# A minibinder at the surface of Mycoplasmopsis dUTP diphosphatase

The starting design is a 76-residue minibinder that lays two helices against helices of its target, dUTP diphosphatase from Mycoplasmopsis. All statements about binding here, structures and outcomes alike, are computed rather than measured.

Target sequence: MDFSQIFELQKDLDQKINEKVFSVNPELEQSKHHLQSLIGLTVEVSELANEIQFFKYWKKNKNINWDKVYEEYTDLIHFLVSNANFYKINPIIEAKIVSDDLTYQFKEIFIQISKLITNPNKETLRELFELIVGVAQLIDLDYDKMFTWYLKVNQKNYNRIKNNY

Starting binder: QNSQLSLSTLIFLYNSALERAKNSGGRLAKIWASAAEIVARAIAAAIANGDDDLDDFDDDDDDDDDDDDDSRFFRF

Modelled complex:
């Protein structure tokens, strides 16, 4: 899957965020800020899992809100692509599916996130990205649909910058 | 399958992408023009499917996402 356009759109968004965020404190806490970004990524993975509900064995009727699922997936993509641009990852990302059962797919995702937080590196981030692209296939999210959701969330983020919030 | 963006949202995104292409220079302008083309394909597909454009913005446009972590990039 070719993420080149999403990578470029995210670079533009991140530049505008950085201009606003670091205008006050340009040197401070770059390594801490990166760790906060990885924790944010972890939170988004958990929120995606919470909306798909694959792990909620106690629920009879899950009543999945697929709009919310795709919104959370796209929030995750924003964090993932921001970090991919930081590490200069090649934007052509192959899907990796370790299981068609989302419980085992997400088990591997959480393993790779733990490795990434412990030792941030390009190869672990690429592995994580491949697993997340694998999730898109498992939830019937093709590139064009994902791209339209990305633009919606991207616009929301620009509006927040514009409104100084 | 039920998670298609509404036709009104797609039209908004299309016009936004065209405006950004117009106001950008060089490579970024081409990227926004290509983004508008992708949204145009999504609009055409929505129309061809008999348009589930009956999305009443009174129900869905409440912006339920503002109670979340949509602040993942922008905790200012």
């Amino acid at each position: 899957m070719d993420f080149s356009q999403i990578f470029e759109l995210q670079k533009d968004l991140d530049q505008k965020i950085n201009e606003k965020v670091f205008s006050v404190n340009p040197e401070l806490e770059q390594s801490k800020h990166h760790l906060q970004s990885l924790i944010g990524l972890t939170v988004e993975v958990s929120e995606l899992a919470n909306e798909i509900q694959f792990f909620k064995y106690w629920k009879k009727n899950k009543n999945i809100n697929w709009d919310k699922v795709y919104e959370e997936y796209t929030d995750l993509i924003h964090f993932l692509v921001s970090n991919a641009n930081f590490y200069k990852i090649n934007p052509i990302i192959e899907a990796k599916i370790v299981s068609d059962d989302l419980t085992y797919q997400f088990k591997e995702i959480f393993i790779q996130i733990s490795k990434l937080i412990t030792n941030p590196n390009k190869e672990t981030l690429r592995e994580l990205f491949e697993l997340i692209v694998g999730v898109a296939q498992l939830i019937d999210l093709d590139y064009d649909k994902m791209f339209t959701w990305y633009l919606k969330v991207n616009q929301k983020n620009y509006n927040r910058i514009k409104n100084n919030y | 399958q039920n998670s298609q963006l509404s036709l009104s949202t797609l039209i908004f995104l299309y016009n936004s992408a065209l405006e950004r292409a117009k106001n950008s220079g060089g490579r970024l302008a081409k990227i926004w023009a290509s983004a508008a083309e992708i949204v145009a394909r999504a609009i055409a597909a929505a129309i061809a499917n008999g348009d589930d454009d009956l999305d009443d913005f009174d129900d869905d446009d409440d912006d339920d996402d503002d109670d979340d972590d949509d602040s993942r990039f922008f905790r200012f």

The binder's opening loop rests Ser3 against target Trp66, Asp67 and Tyr70. Its first helix sets Leu13 against target Leu151 and Lys152, while its second covers target Leu9, Phe147 and Leu151. At the end of a long acidic tail, binder Phe73 and Phe74 meet target Ile17.

Each variant carries swaps in the binder and is compared with its parent, the best design so far.

## The first helix and the flanking loops

Does the variant with L13Y, F73I and F74Y improve on its parent? No, predicted binding declines. The binder can no longer be placed reliably, so contacts cannot explain which swap matters.

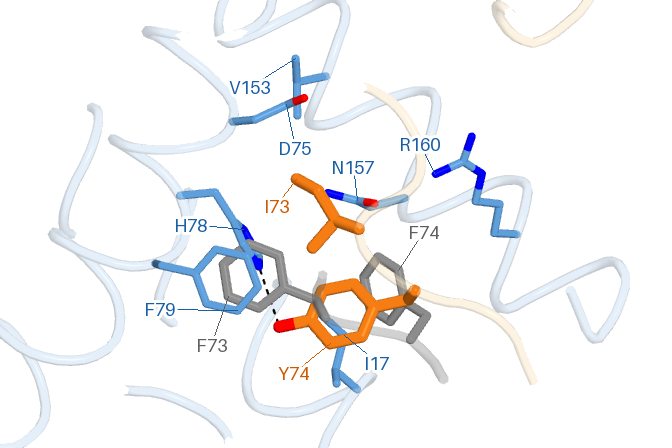
F74Y and F73I near target Ile17, His78 and Phe79, with old side chains gray, new ones orange and target residues blue. Here and below, any dashes link polar atoms that lie close in one sampled model; the description keeps to bonds found in a majority of the models.

If we swap in S3E, L13Q and F73D, does the binder hold on differently? Yes, it is predicted to lose hold. Its placement is again uncertain. Making hydrophobic Leu13 and Phe73 polar may cost packing, but none of the swaps is tested alone.

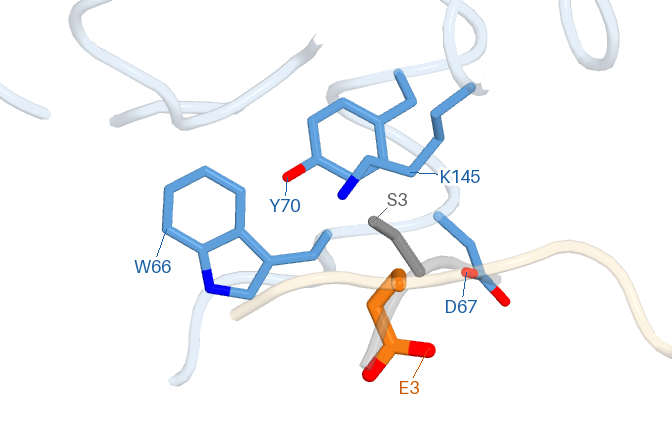
S3E near target Trp66, Asp67, Tyr70 and Lys145.

Does F74P compromise binding? No, its prediction roughly matches the parent's. The pose shifts and Pro74 gives up the contact with target Ile17, suggesting that this aromatic ring is dispensable here. The swap is not kept.

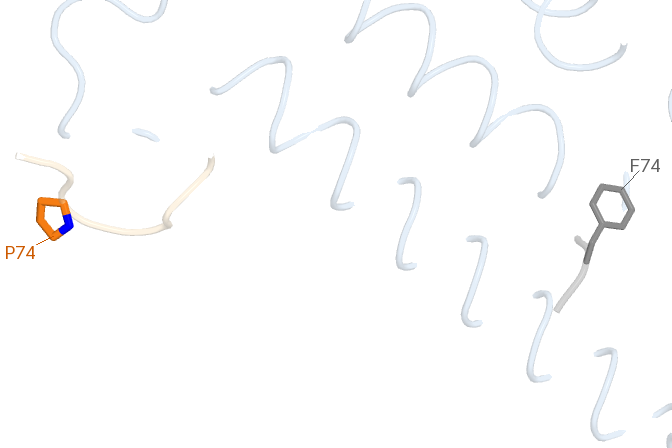
F74P, with the old binder laid onto the new pose.

Is R20V with D70S an improvement or a regression? A predicted regression. Binder Arg20 hydrogen-bonds to target Asn154 and Gln155 and leans on Tyr158; short, nonpolar valine does none of this, a plausible reason for the decline. The binder also shifts, with Ser70 only grazing target Glu44. The starting design remains the parent.

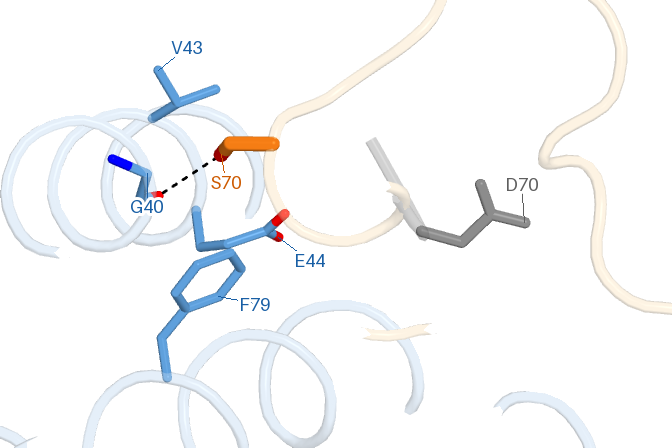
D70S near target Val43, Glu44 and Phe79, with the old binder laid onto the new pose.

## The second helix, tail and opening loop

Would R27K, D61L and F73Y together make binding worse or better? Better, by prediction. Lys27 forms a salt bridge with target Glu8, which arginine only brushes. Leu61 lies against target Lys152 and Gln155, where aspartate has no lasting contact, perhaps because leucine suits the carbon stretches of those side chains. Tyr73 stays on target Ile17 as the pose shifts. The credit cannot be divided, and all three swaps carry forward.

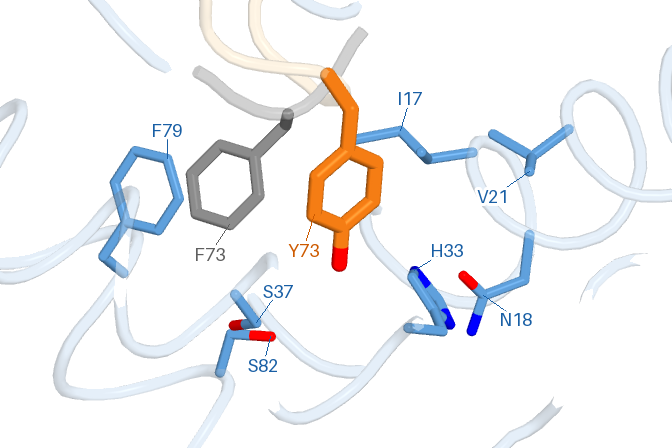
F73Y near target Ile17, Asn18, Val21 and Phe79.

Does S3G improve on this new parent? Yes, predicted binding improves, and the swap is kept. Serine touches target Trp66 and Tyr70 and hydrogen-bonds to Asp67. Glycine instead bonds through its backbone to target Asp67 and Trp149. Having no side chain probably lets the loop settle closer.

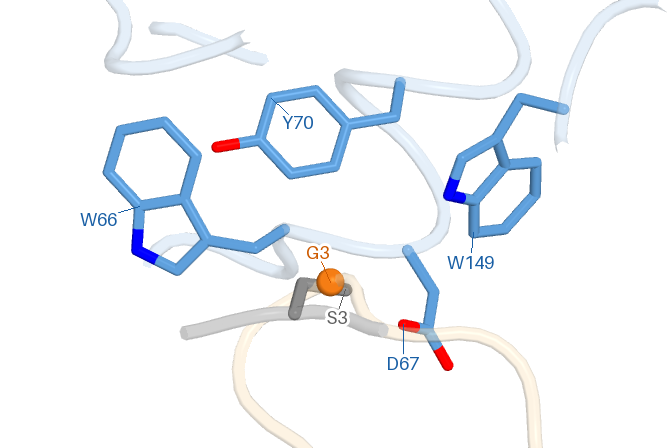
S3G near target Trp66, Asp67, Tyr70 and Trp149.

Do F12K and S71G change the binder's hold? Yes, it loosens in the model, so both are dropped. Binder Phe12 grazes target Gln155, and Ser71 skims an acidic patch around target Glu44. Neither replacement keeps a steady contact, though such faint losses explain little.

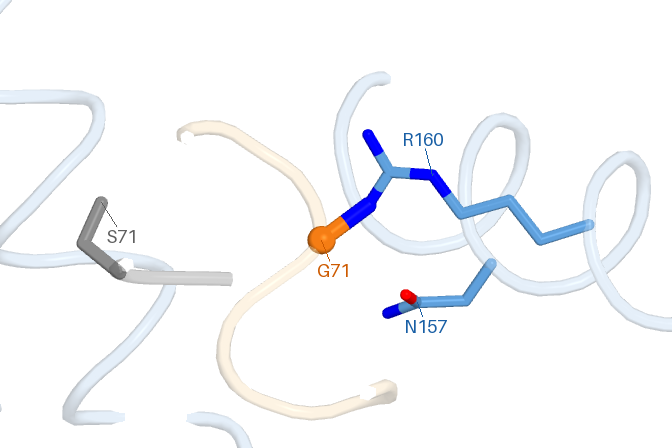
S71G with target Asn157 and Arg160, the old binder laid onto the new pose.

Do I38F and A42Q compromise binding? No, they are a predicted improvement, and both join the parent. Phe38 keeps isoleucine's contacts with target Asp144 and Phe147 and extends to Thr148 and Leu151, while Gln42, like alanine, hardly reaches the target. Binder Asn2 gains a backbone hydrogen bond to target Lys145, although binder Arg41 loses its salt bridge to target Asp144. The larger ring may cover this patch better, but its effect is not isolated.

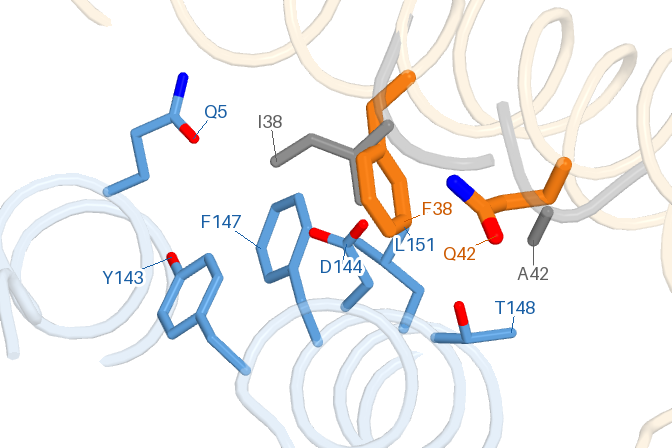
I38F and A42Q near target Asp144, Phe147, Thr148 and Leu151.

## Around the tail's tip

Is R72H with R75P a step forward or back? Neither; predicted binding is on a par, and the parent stays. Binder Arg72 forms salt bridges with target Glu47 and Glu72 but sits near positive Lys68. Histidine instead hydrogen-bonds to target Arg160, while Pro75 removes a like charge beside that residue. The gains and losses may cancel.

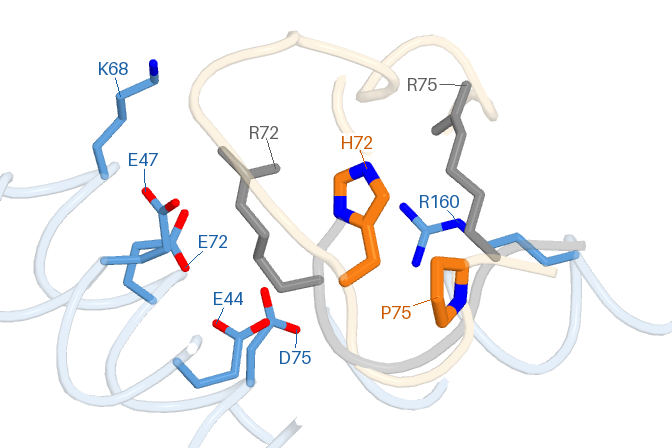
R72H and R75P with target Glu47, Lys68, Glu72 and Arg160.

Would L13W, Y73L and R75K make the binder worse or better? Far worse, by prediction, with no reliable placement. In the parent, Leu13 rests on target Lys152, and Tyr73 now hydrogen-bonds to target Gln10 and Asp14 while lying against His78 and Phe79. Leucine lacks tyrosine's hydroxyl and tryptophan may be too bulky, but the cause remains uncertain.

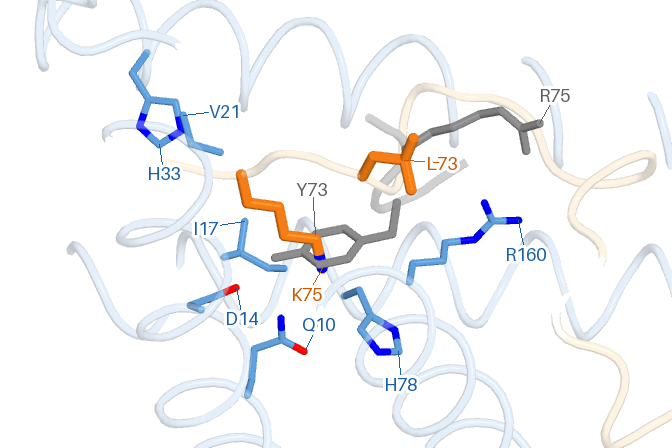
Y73L and R75K with target Gln10, Asp14, His78 and Arg160, the variant laid onto the earlier design's pose.

Do D63G and R72E improve on the parent? No, computed binding is about level, and neither is kept. Gly63 loses aspartate's hydrogen bond to target Asn163. Binder Glu72 leaves the acidic patch for salt bridges with target Lys156 and Arg160, suggesting that the flexible tail finds partners for either charge.

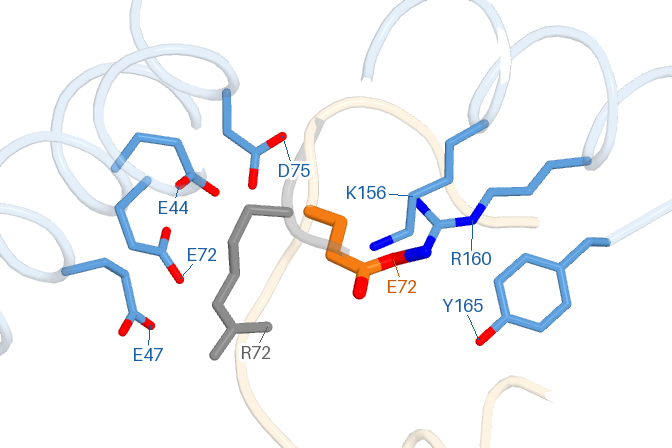
R72E with target Glu47, Glu72, Lys156 and Arg160.

## The second helix's face and the loop contacts

With G3A, F38H and F74P, does the binder hold on differently? Yes, its predicted hold weakens. Ala3 touches target Trp66, Asp67 and Tyr70, but the loop's backbone bonds to target Trp149 and Lys145 disappear. His38 hydrogen-bonds to target Thr148 and the Asp144 backbone but leaves Leu151, and Pro74 leaves target Ile17. Several of these losses could contribute.

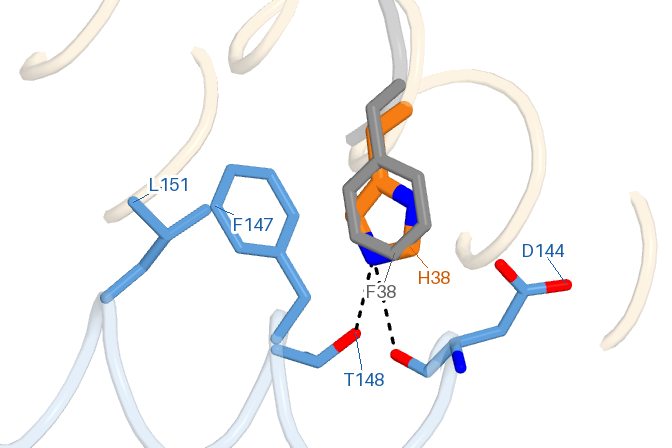
F38H near target Asp144, Phe147, Thr148 and Leu151.

Do L28M and I31T compromise binding? No, the prediction is about the same, and the parent stands. Met28 keeps target Asp12 and adds Leu9, while the smaller Thr31 keeps target Leu9 but loses Glu8. This end of the helix seems tolerant, unless the swaps offset each other.

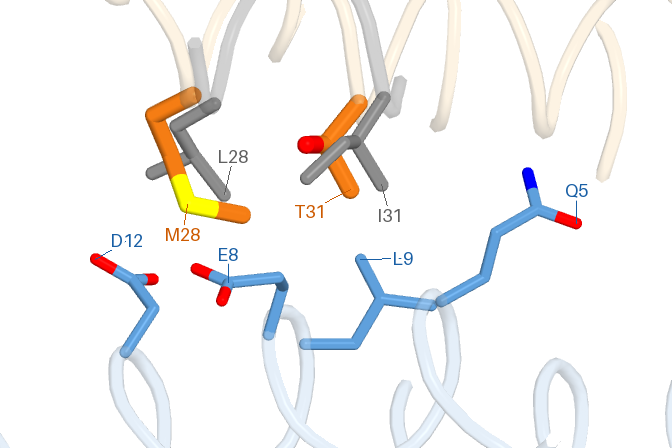
I31T and L28M near target Gln5, Glu8, Leu9 and Asp12.

Is R75P alone an improvement or a regression? Neither; it is modelled on a par and is not adopted. Proline removes the positive charge near target Arg160, and binder Phe74 gains contacts with target Asn157 and Arg160, while binder Ala35 slips off target Phe147. Relieving that repulsion apparently brings little net benefit.

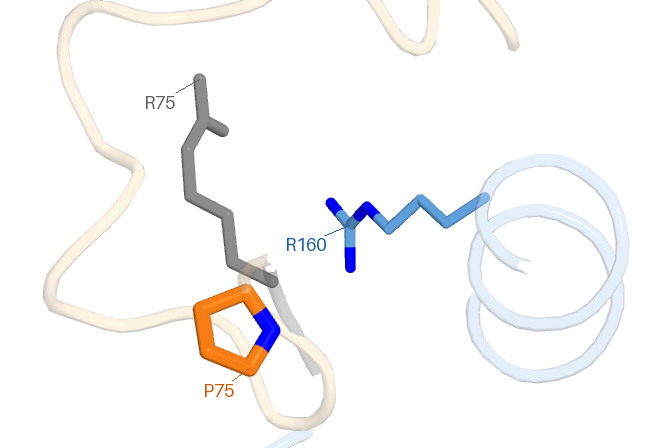
R75P near target Arg160.

Would N2I and F38P make binding worse or better? Far worse, the model predicts. Ile2 preserves asparagine's contacts with target Trp66 and Lys145. Pro38 loses target Thr148 and Leu151, and binder Ala35 also leaves Leu151. Proline is the likelier cause, since it is small and lacks the backbone hydrogen that a helix needs.

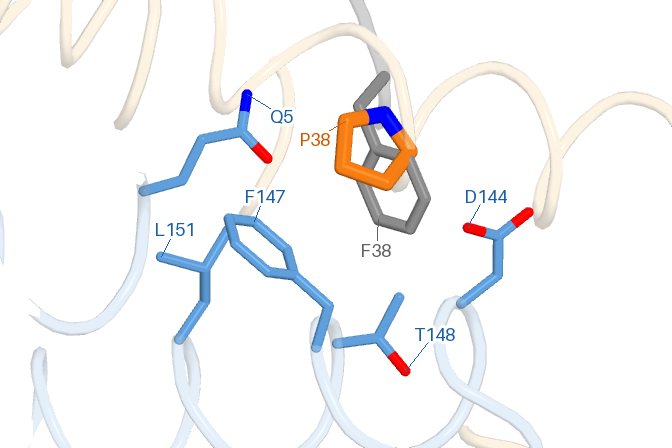
F38P near target Asp144, Phe147, Thr148 and Leu151.

Does the variant with G3A, L61F and F74P improve on its parent? No, predicted binding declines. Phe61 adds target Lys156 to leucine's contacts, and Pro74 touches target Ile17 and Asn157. With Ala3, however, the backbone bonds to target Trp149 and Lys145 vanish again, which points to G3A without proving it responsible.

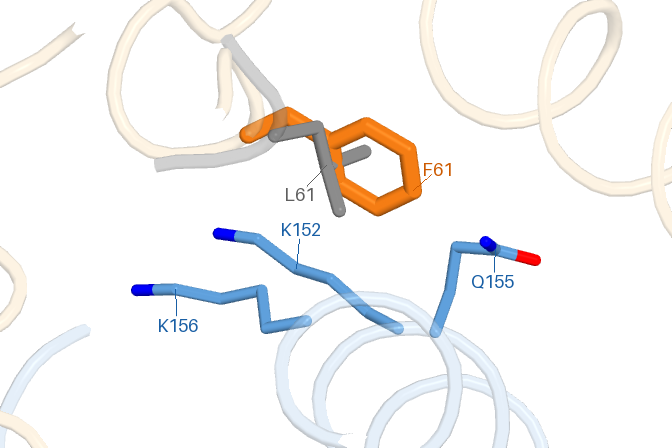
L61F near target Lys152, Gln155 and Lys156.

## The whole interface

The best design carries S3G, R27K, I38F, A42Q, D61L and F73Y. It is predicted to bind far better than the start, with a confidently modelled interface.

Final binder: QNGQLSLSTLIFLYNSALERAKNSGGKLAKIWASAAEFVARQIAAAIANGDDDLDDFDDDLDDDDDDDDDSRYFRF

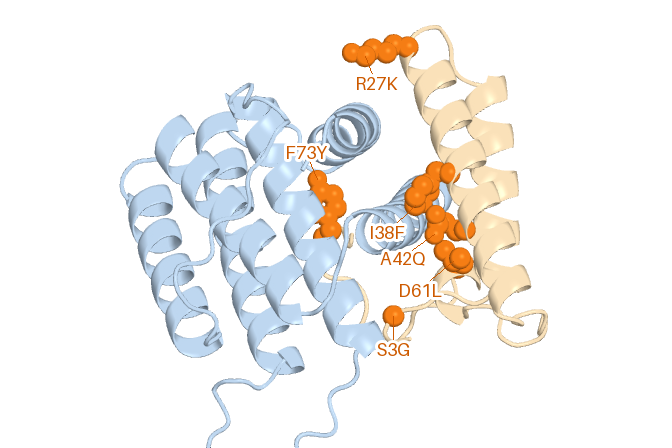
The final complex, with the target pale blue, the binder pale orange and side chains that differ from the start as orange spheres.

The predictions favor a hydrophobic second-helix face, with binder Trp32, Ala35 and a broad Phe38 covering target Leu9, Phe147 and Leu151. Around it they favor long polar side chains: Lys27 for target Glu8, and Arg20 for target Asn154 and Gln155. In the loops, they favor Leu61 against target Lys152 and Gln155, a tyrosine at 73 that both packs and hydrogen-bonds, and glycine at 3, the only gain traced to a single swap.

Binder positions 28, 31, 72 and 75 appear more forgiving. Although the evidence comes from combined swaps, the predictions argue against alanine at 3, replacing Leu13 with a bulky or polar residue, shortening Arg20, removing the ring at 73, and putting histidine or especially proline at 38.